# Side-chain swaps in a minibinder for a Paenibacillus DUF3870 protein

The target is a DUF3870 domain-containing protein from Paenibacillus.

Target sequence: MSGLINDISVNHNINLFENNIADYSNISNTAMFTGNARLPSGNALYEMLKVISCVIIVDLKTSTIIDASFTTLSPTANNYIRSLVIGFCLNDGFQVLAKRFDRHLHLTSKKSFIKSLEIAYQRYQDYLTEGKMKIGS

Starting binder: SKRYRLRFYLPNMTDDEALELLENNDATLIDEDDDAAMYMFEYDNKIFIVTKAKEGVIAIFIMEEVDDE

This is the structural model for those sequences.
């Protein structure tokens, strides 16, 4: 279909959201986790988005977030929010991340960013539980 | 060591166009909740993650390997 993203030269504005390059030296031991959270009605800044999506890449040997991206309206916001999560060890508990967002992220949509990340975290926890059951077998 | 980048796009894409993209690329549903579904497919050695909100915009994340220099 002509709307397929494989023709990047036709859709120049998509490339404006370029993220930093990450070194995934342990890519074979990584996993992706995702989360979505609805914005409250009446949030004028994010009215067109409706939903905040979160993607995190986790190094499973160290349980650390090595890359992340969020639905945002600016590359600056995306890069800053990414910087709050990169390097975080998920075994330290989600409340540490939530407090970091509370301290550093002062947007009306803050709770939706935190919730999207919390859902991704919960899916990581589900993954660990499923893996322990398989190993125990 | 291999280097990768995770890119993010807000395409100007309708729901119908997104569904066609997903169908044409045999996308797999990888995540779904009350607010959105996320699909994944591979194309041109890249991994595409498409978030289709039940209301709202389509968002696309792309993970791709970058060449060593």
């Amino acid at each position: 279909m002509s709307g397929l993203i494989n023709d990047i030269s036709v859709n120049h504005n998509i490339n404006l959201f370029e993220n930093n390059i990450a070194d995934y030296s342990n890519i074979s031991n990584t996993a992706m986790f995702t989360g979505n959270a609805r914005l409250p009605s009446g949030n004028a800044l994010y009215e067109m988005l409706k939903v905040i999506s979160c993607v995190i890449i986790v190094d499973l040997k160290t349980s650390t977030i090595i890359d992340a991206s969020f639905t945002t309206l600016s590359p600056t916001a995306n890069n800053y929010i990414r910087s709050l999560v990169i390097g975080f060890c998920l075994n330290d508990g989600f409340q540490v991340l939530a407090k970091r967002f509370d301290r550093h992220l002062h947007l009306t949509s803050k709770k939706s960013f935190i919730k999207s990340l919390e859902i991704a975290y919960q899916r990581y926890q589900d993954y660990l539980t499923e893996g322990k059951m398989k190993i125990g077998s | 060591s291999k280097r990768y980048r995770l890119r993010f796009y807000l395409p100007n894409m309708t729901d119908d166009e997104a569904l066609e993209l997903l169908e044409n690329n045999d996308a797999t549903l990888i995540d779904e909740d009350d607010d959105a579904a996320m699909y994944m497919f591979e194309y041109d050695n890249k991994i595409f993650i498409v978030t289709k909100a039940k209301e709202g915009v389509i968002a696309i994340f792309i993970m791709e390997e970058v060449d060593d220099e």

All structures here are computed, and every effect on binding is a prediction drawn from them, not a measurement.

## Variant 1: p.Tyr4Arg

With p.Tyr4Arg, the binder comes out far ahead of the starting design in the prediction and becomes the parent, the design that receives further swaps. Like tyrosine, arginine in this first strand lies against target Tyr24 and Ile27 and shares a backbone hydrogen bond with Ala22. Elsewhere, binder Phe8 gains target Phe70 while a few other contacts come and go. None of this clearly explains so large a gain.

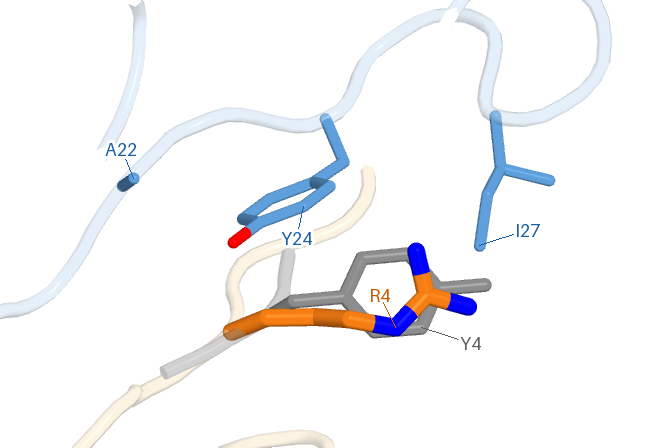
Binder p.Tyr4Arg, with the old side chain gray, the new one orange, and target Ala22, Tyr24 and Ile27 blue. The close-ups each come from a single predicted structure, whose polar contacts are dashed; some don't hold up in repeat predictions, and the text doesn't count them.

## Variant 2: p.Asn24Trp

The helix swap p.Asn24Trp comes out far behind the parent in the prediction. Both side chains touch only target Met1, so the large ring finds no new partner. Binder Glu55 also loses its salt bridge to target Arg38, which may contribute.

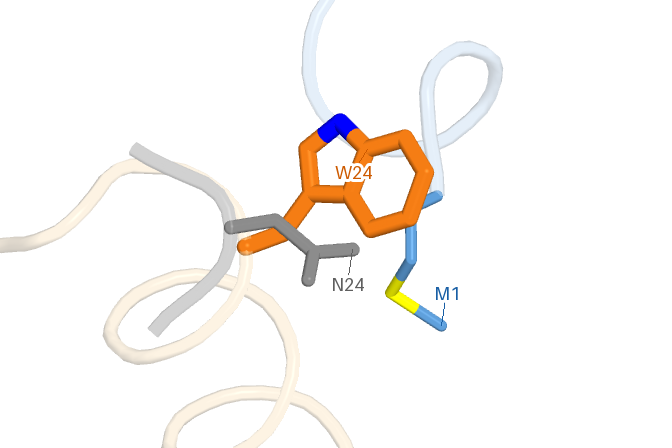
Binder p.Asn24Trp beside target Met1.

## Variant 3: p.Arg3Pro and p.Glu55Asp

Together, p.Arg3Pro and p.Glu55Asp come out far behind in the prediction, with no reliable placement on the target. In the parent's loops, Arg3 only grazes target Ile21 and Ala22, while Glu55 pairs with target Arg38 and touches Lys50. Proline restricts the backbone and aspartate shortens the acid's reach, so either could be responsible.

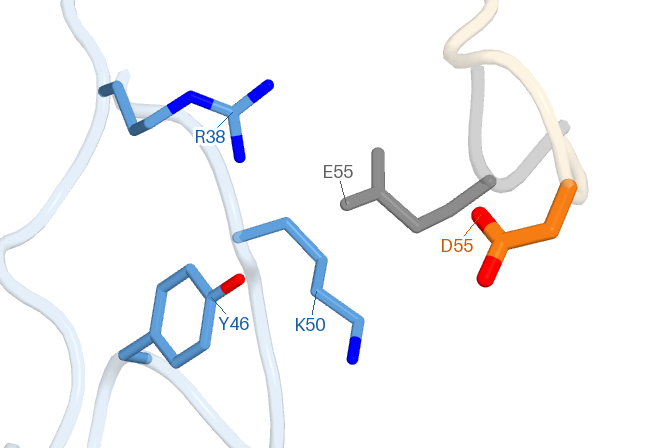
Binder p.Glu55Asp with target Arg38, Tyr46 and Lys50.

## Variant 4: p.Tyr43Glu

In the prediction, p.Tyr43Glu comes out behind. The tyrosine, on the binder's third strand, rests on target Ile5, whereas glutamate meets Leu4 in a shifted pose. A charge probably suits this hydrophobic patch less well than a ring.

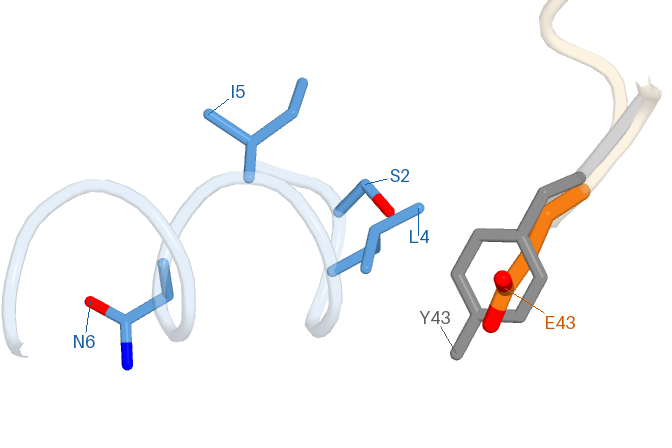
Binder p.Tyr43Glu near target Ser2, Leu4, Ile5 and Asn6.

## Variant 5: p.Ala53Asp

The loop swap p.Ala53Asp lands far behind in the prediction. Alanine brushes target Arg38 and Val51, but aspartate only skims Lys50. Binder Glu55 switches its salt bridge from target Arg38 to Lys50, suggesting that the extra acid upsets the local charge pairing.

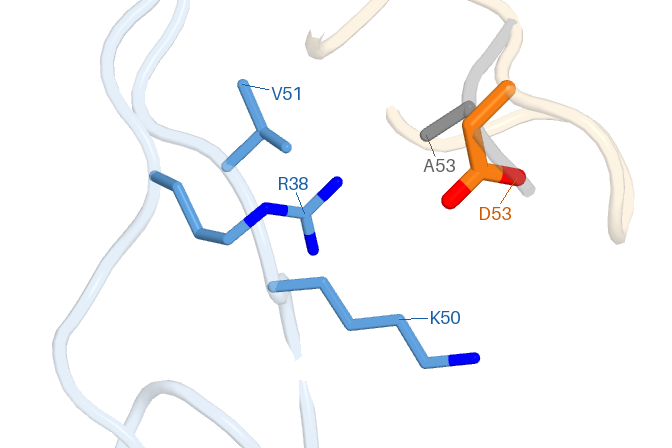
Binder p.Ala53Asp with target Arg38, Lys50 and Val51.

## Variant 6: p.Met63Ile

The prediction puts p.Met63Ile behind the parent. Methionine, on the binder's fifth strand, sits against target Tyr24 and Ile57, while isoleucine makes only glancing contact with them and Met32. Branching next to the backbone may leave it too short and stiff to fill the space.

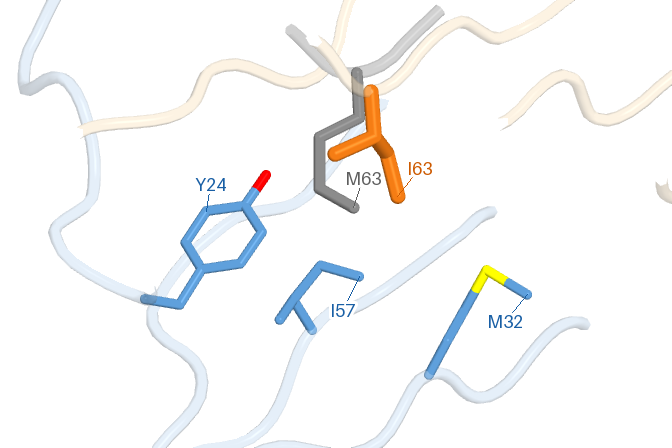
Binder p.Met63Ile among target Tyr24, Met32 and Ile57.

## Variant 7: p.Arg4Tyr and p.Tyr9Lys

Combining p.Arg4Tyr with p.Tyr9Lys comes out about level in the prediction, so the parent stays. The restored Tyr4 keeps target Ala22 and Tyr24 but loses Ile27. In the loop, Lys9 gives up tyrosine's contacts with target Ile8 and Ile14 and just reaches Asp7. Since arginine was much better at position 4, lysine may be offsetting the reversal.

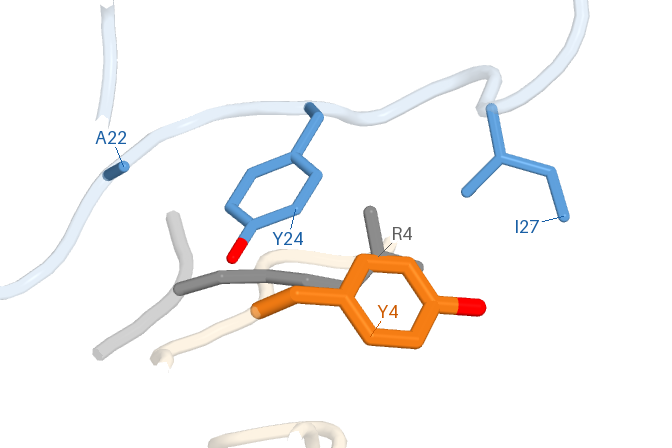
Binder p.Arg4Tyr with target Ala22, Tyr24 and Ile27.

## Variant 8: p.Arg4Trp

With p.Arg4Trp, the design comes out far behind in the prediction. Tryptophan keeps arginine's contacts with target Ala22, Tyr24 and Ile27, so these do not explain the drop. As single swaps, both aromatic residues trail arginine, which hints that a flexible, charged chain suits this position.

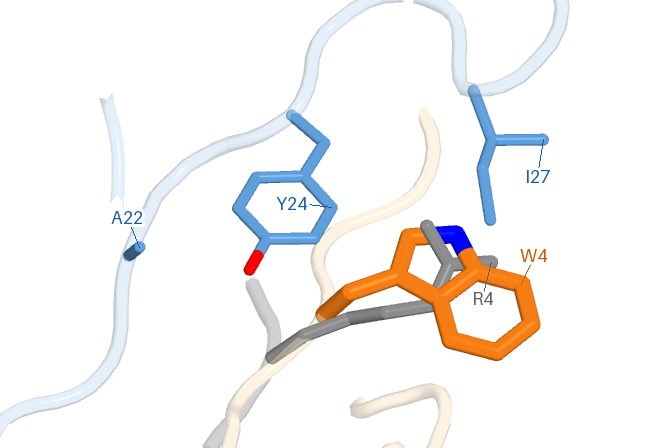
Binder p.Arg4Trp against target Ala22, Tyr24 and Ile27.

## Variant 9: p.Arg7Lys and p.Phe8Tyr

The first-strand pair p.Arg7Lys and p.Phe8Tyr comes out behind in the prediction. Lys7 keeps target Glu18 and adds Leu16. Tyr8 leaves target Phe70, stays on Thr71 and Thr72, reaches Asn78, and forms hydrogen bonds with Phe17 and Thr72. The added contacts bring no advantage, and neither swap can be blamed alone.

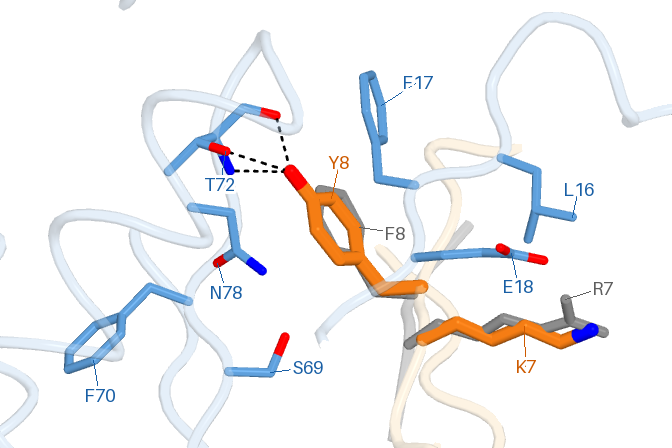
Binder p.Arg7Lys and p.Phe8Tyr near target Leu16, Phe17, Glu18, Phe70, Thr72 and Asn78.

## Variant 10: p.Leu6Asn

Far behind in the prediction comes p.Leu6Asn, for which no convincing complex emerges. The parent's leucine extends from the first strand onto target Val55, Asp67, Ala68 and Ser69. Asparagine is similar in size but polar, so it probably cannot replace that hydrophobic packing.

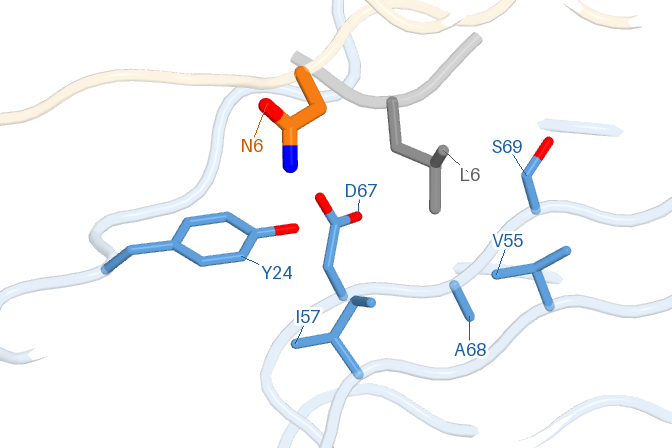
Binder p.Leu6Asn laid onto the parent's pose, near target Val55, Asp67, Ala68 and Ser69.

## Variant 11: p.Tyr9Lys

On its own, p.Tyr9Lys comes out ahead in the prediction and becomes the parent. Tyrosine touched target Ile8 and Ile14, but lysine has no lasting partner. The pose shifts: binder Phe8 moves onto target Val55 and Ile57, while binder Leu6 leaves Val55 and Ala68 for Ile8. The benefit may come from this reseating, which places an aromatic ring on the target's hydrophobic strands.

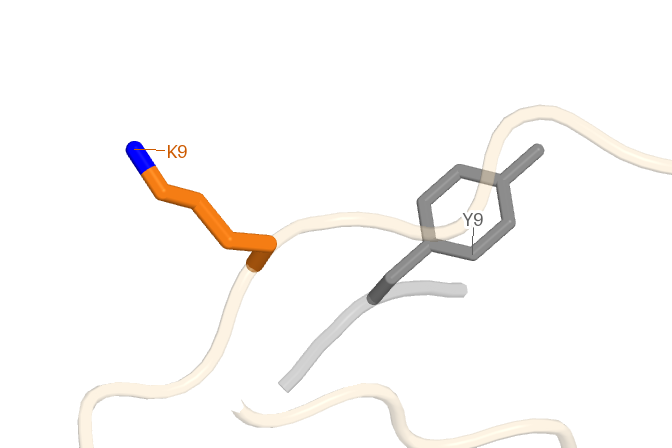
Binder p.Tyr9Lys, with the old binder laid onto the new pose and no target residue close enough to draw.

## Variant 12: p.Glu55Asp

Alone, p.Glu55Asp comes out behind the new parent in the prediction. Glutamate forms a salt bridge with target Arg38, hydrogen-bonds to Tyr46 and touches Lys50, while aspartate holds none of these. The charge is unchanged, so the missing methylene probably leaves it out of reach.

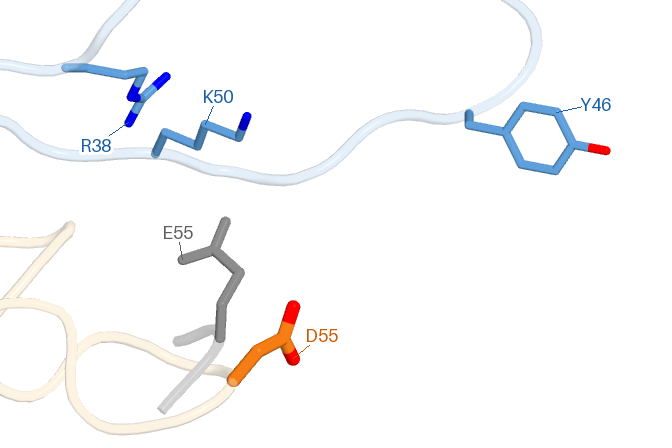
Binder p.Glu55Asp near target Arg38, Tyr46 and Lys50.

## Variant 13: p.Met63Phe

The prediction leaves p.Met63Phe far behind, without a dependable pose. In this parent, methionine lies against target Met32. A broad, rigid ring may not fit where that slender chain does.

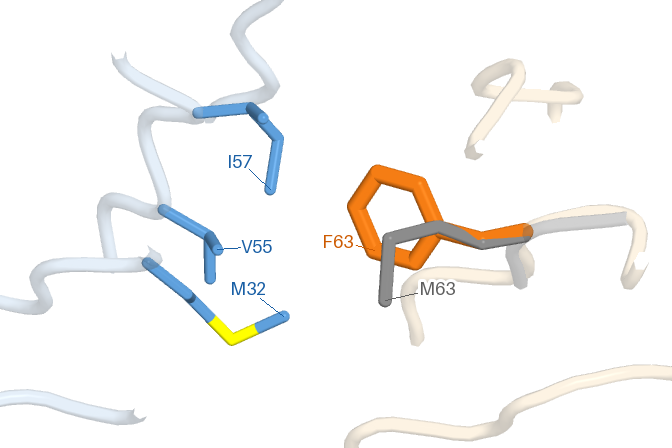
Binder p.Met63Phe laid onto the parent's pose, beside target Met32, Val55 and Ile57.

## Variant 14: p.Thr51Ser and p.Met63Leu

Paired, p.Thr51Ser and p.Met63Leu come out ahead in the prediction, and both pass into the new parent. Ser51, on the fourth strand, keeps threonine's hydrogen bond to target Ser53 but sheds its packing there. Leu63 only lightly touches target Met32, which methionine lay against, and Ile57. Binder Asp31 and Asp33 gain hydrogen bonds to target Asn36, perhaps because the trimmed side chains let the sheet settle. Neither swap is tested alone.

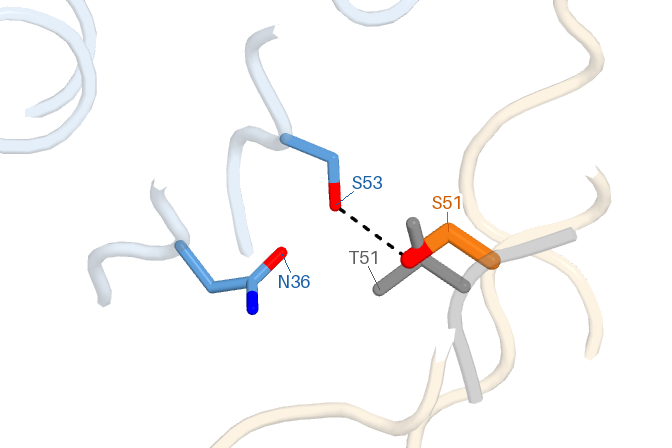
Binder p.Thr51Ser with target Asn36 and Ser53.

## Variant 15: p.Thr28Phe and p.Ile49Arg

The variant carrying p.Thr28Phe and p.Ile49Arg comes out far behind in the prediction and finds no well-defined binding position. In the parent's strands, Thr28 has no regular target partner, while Ile49 covers target Met32 and Val55. Burying a charge there is the likelier problem, though phenylalanine could contribute.

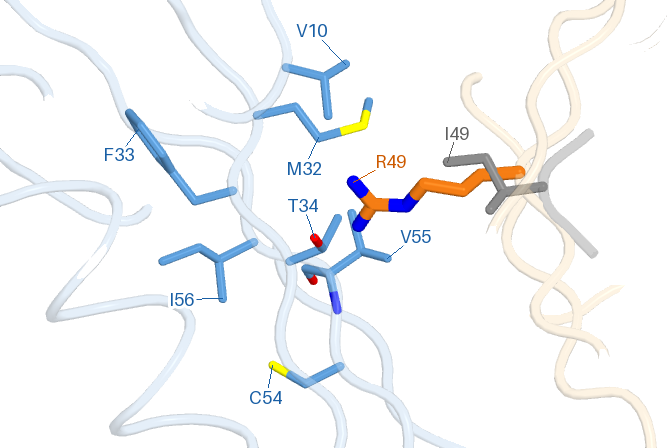
Binder p.Ile49Arg laid onto the parent's pose, near target Met32, Thr34 and Val55.

## Variant 16: p.Asp35Ser

In the prediction, p.Asp35Ser comes out roughly even and is not carried forward. Serine keeps this loop's contact with target Val51 but loses the salt bridge to Arg38. That bridge appears dispensable, possibly because binder Glu55 also pairs with the arginine in the parent.

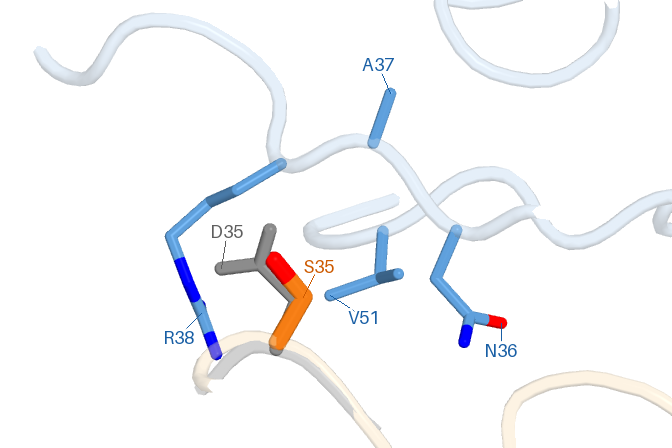
Binder p.Asp35Ser beside target Arg38 and Val51.

## Variant 17: p.Ile58Phe

With p.Ile58Phe, the binder comes out behind in the prediction. Isoleucine, on the fifth strand, touches target Val51 and makes a backbone hydrogen bond to Thr71, and phenylalanine retains neither. Binder Met38 also loses target Ser53 and Val55, suggesting that the ring's bulk disturbs nearby packing.

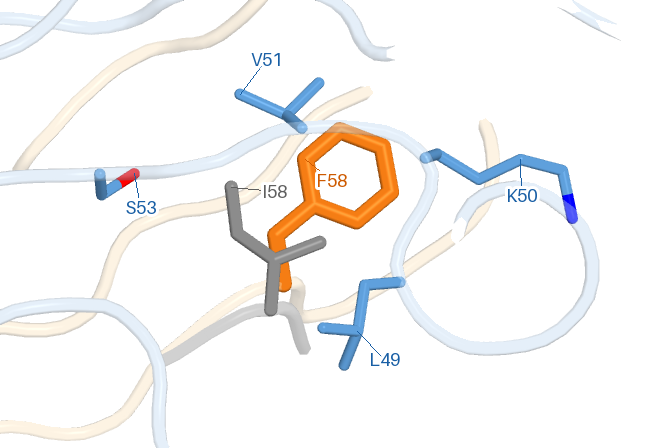
Binder p.Ile58Phe near target Leu49, Lys50, Val51 and Ser53.

## The resulting design

The best design is variant 14, which carries p.Tyr4Arg, p.Tyr9Lys, p.Thr51Ser and p.Met63Leu. It comes out far ahead of the start in the prediction, with a confidently modelled interface.

Final binder: SKRRRLRFKLPNMTDDEALELLENNDATLIDEDDDAAMYMFEYDNKIFIVSKAKEGVIAIFILEEVDDE

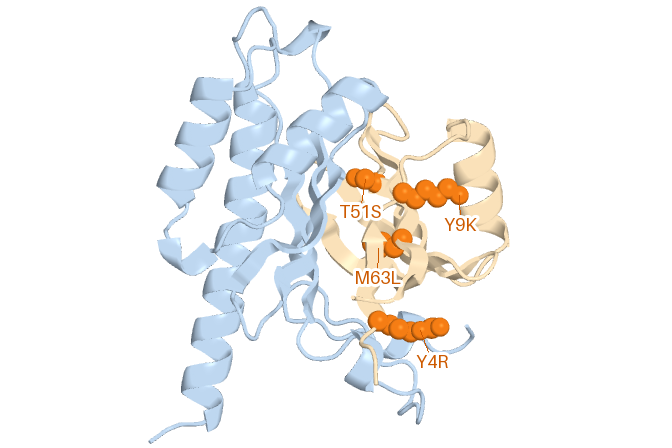
The whole final complex, with the target pale blue, the binder pale orange and the side chains that differ from the start as orange spheres.

## What this target wants

The predictions favor a hydrophobic binder sheet laid over the target's strands. Binder Phe8, Met38, Ile49 and Phe61 converge on target Val55, although Met38 and Phe61 are never varied. Binder Leu6 covers target Leu4 and Ile8, and Ile58 meets Val51 and Thr71.

Around this core, the models favor polar groups with the right reach. Binder Glu55 pairs with target Arg38, Asp31 with Arg123, and both Asp31 and Asp33 with Asn36, while the charge on Asp35 seems optional. Arginine is preferred at binder position 4 and lysine at 9, and Ser51 and Leu63 are supported as a pair.

The predictions argue against polar or charged replacements at binder positions 6, 43 and probably 49, an added acid at 53, and a shorter one at 55. They also disfavor bulky rings at 4, 24, 58 and 63, and isoleucine at 63.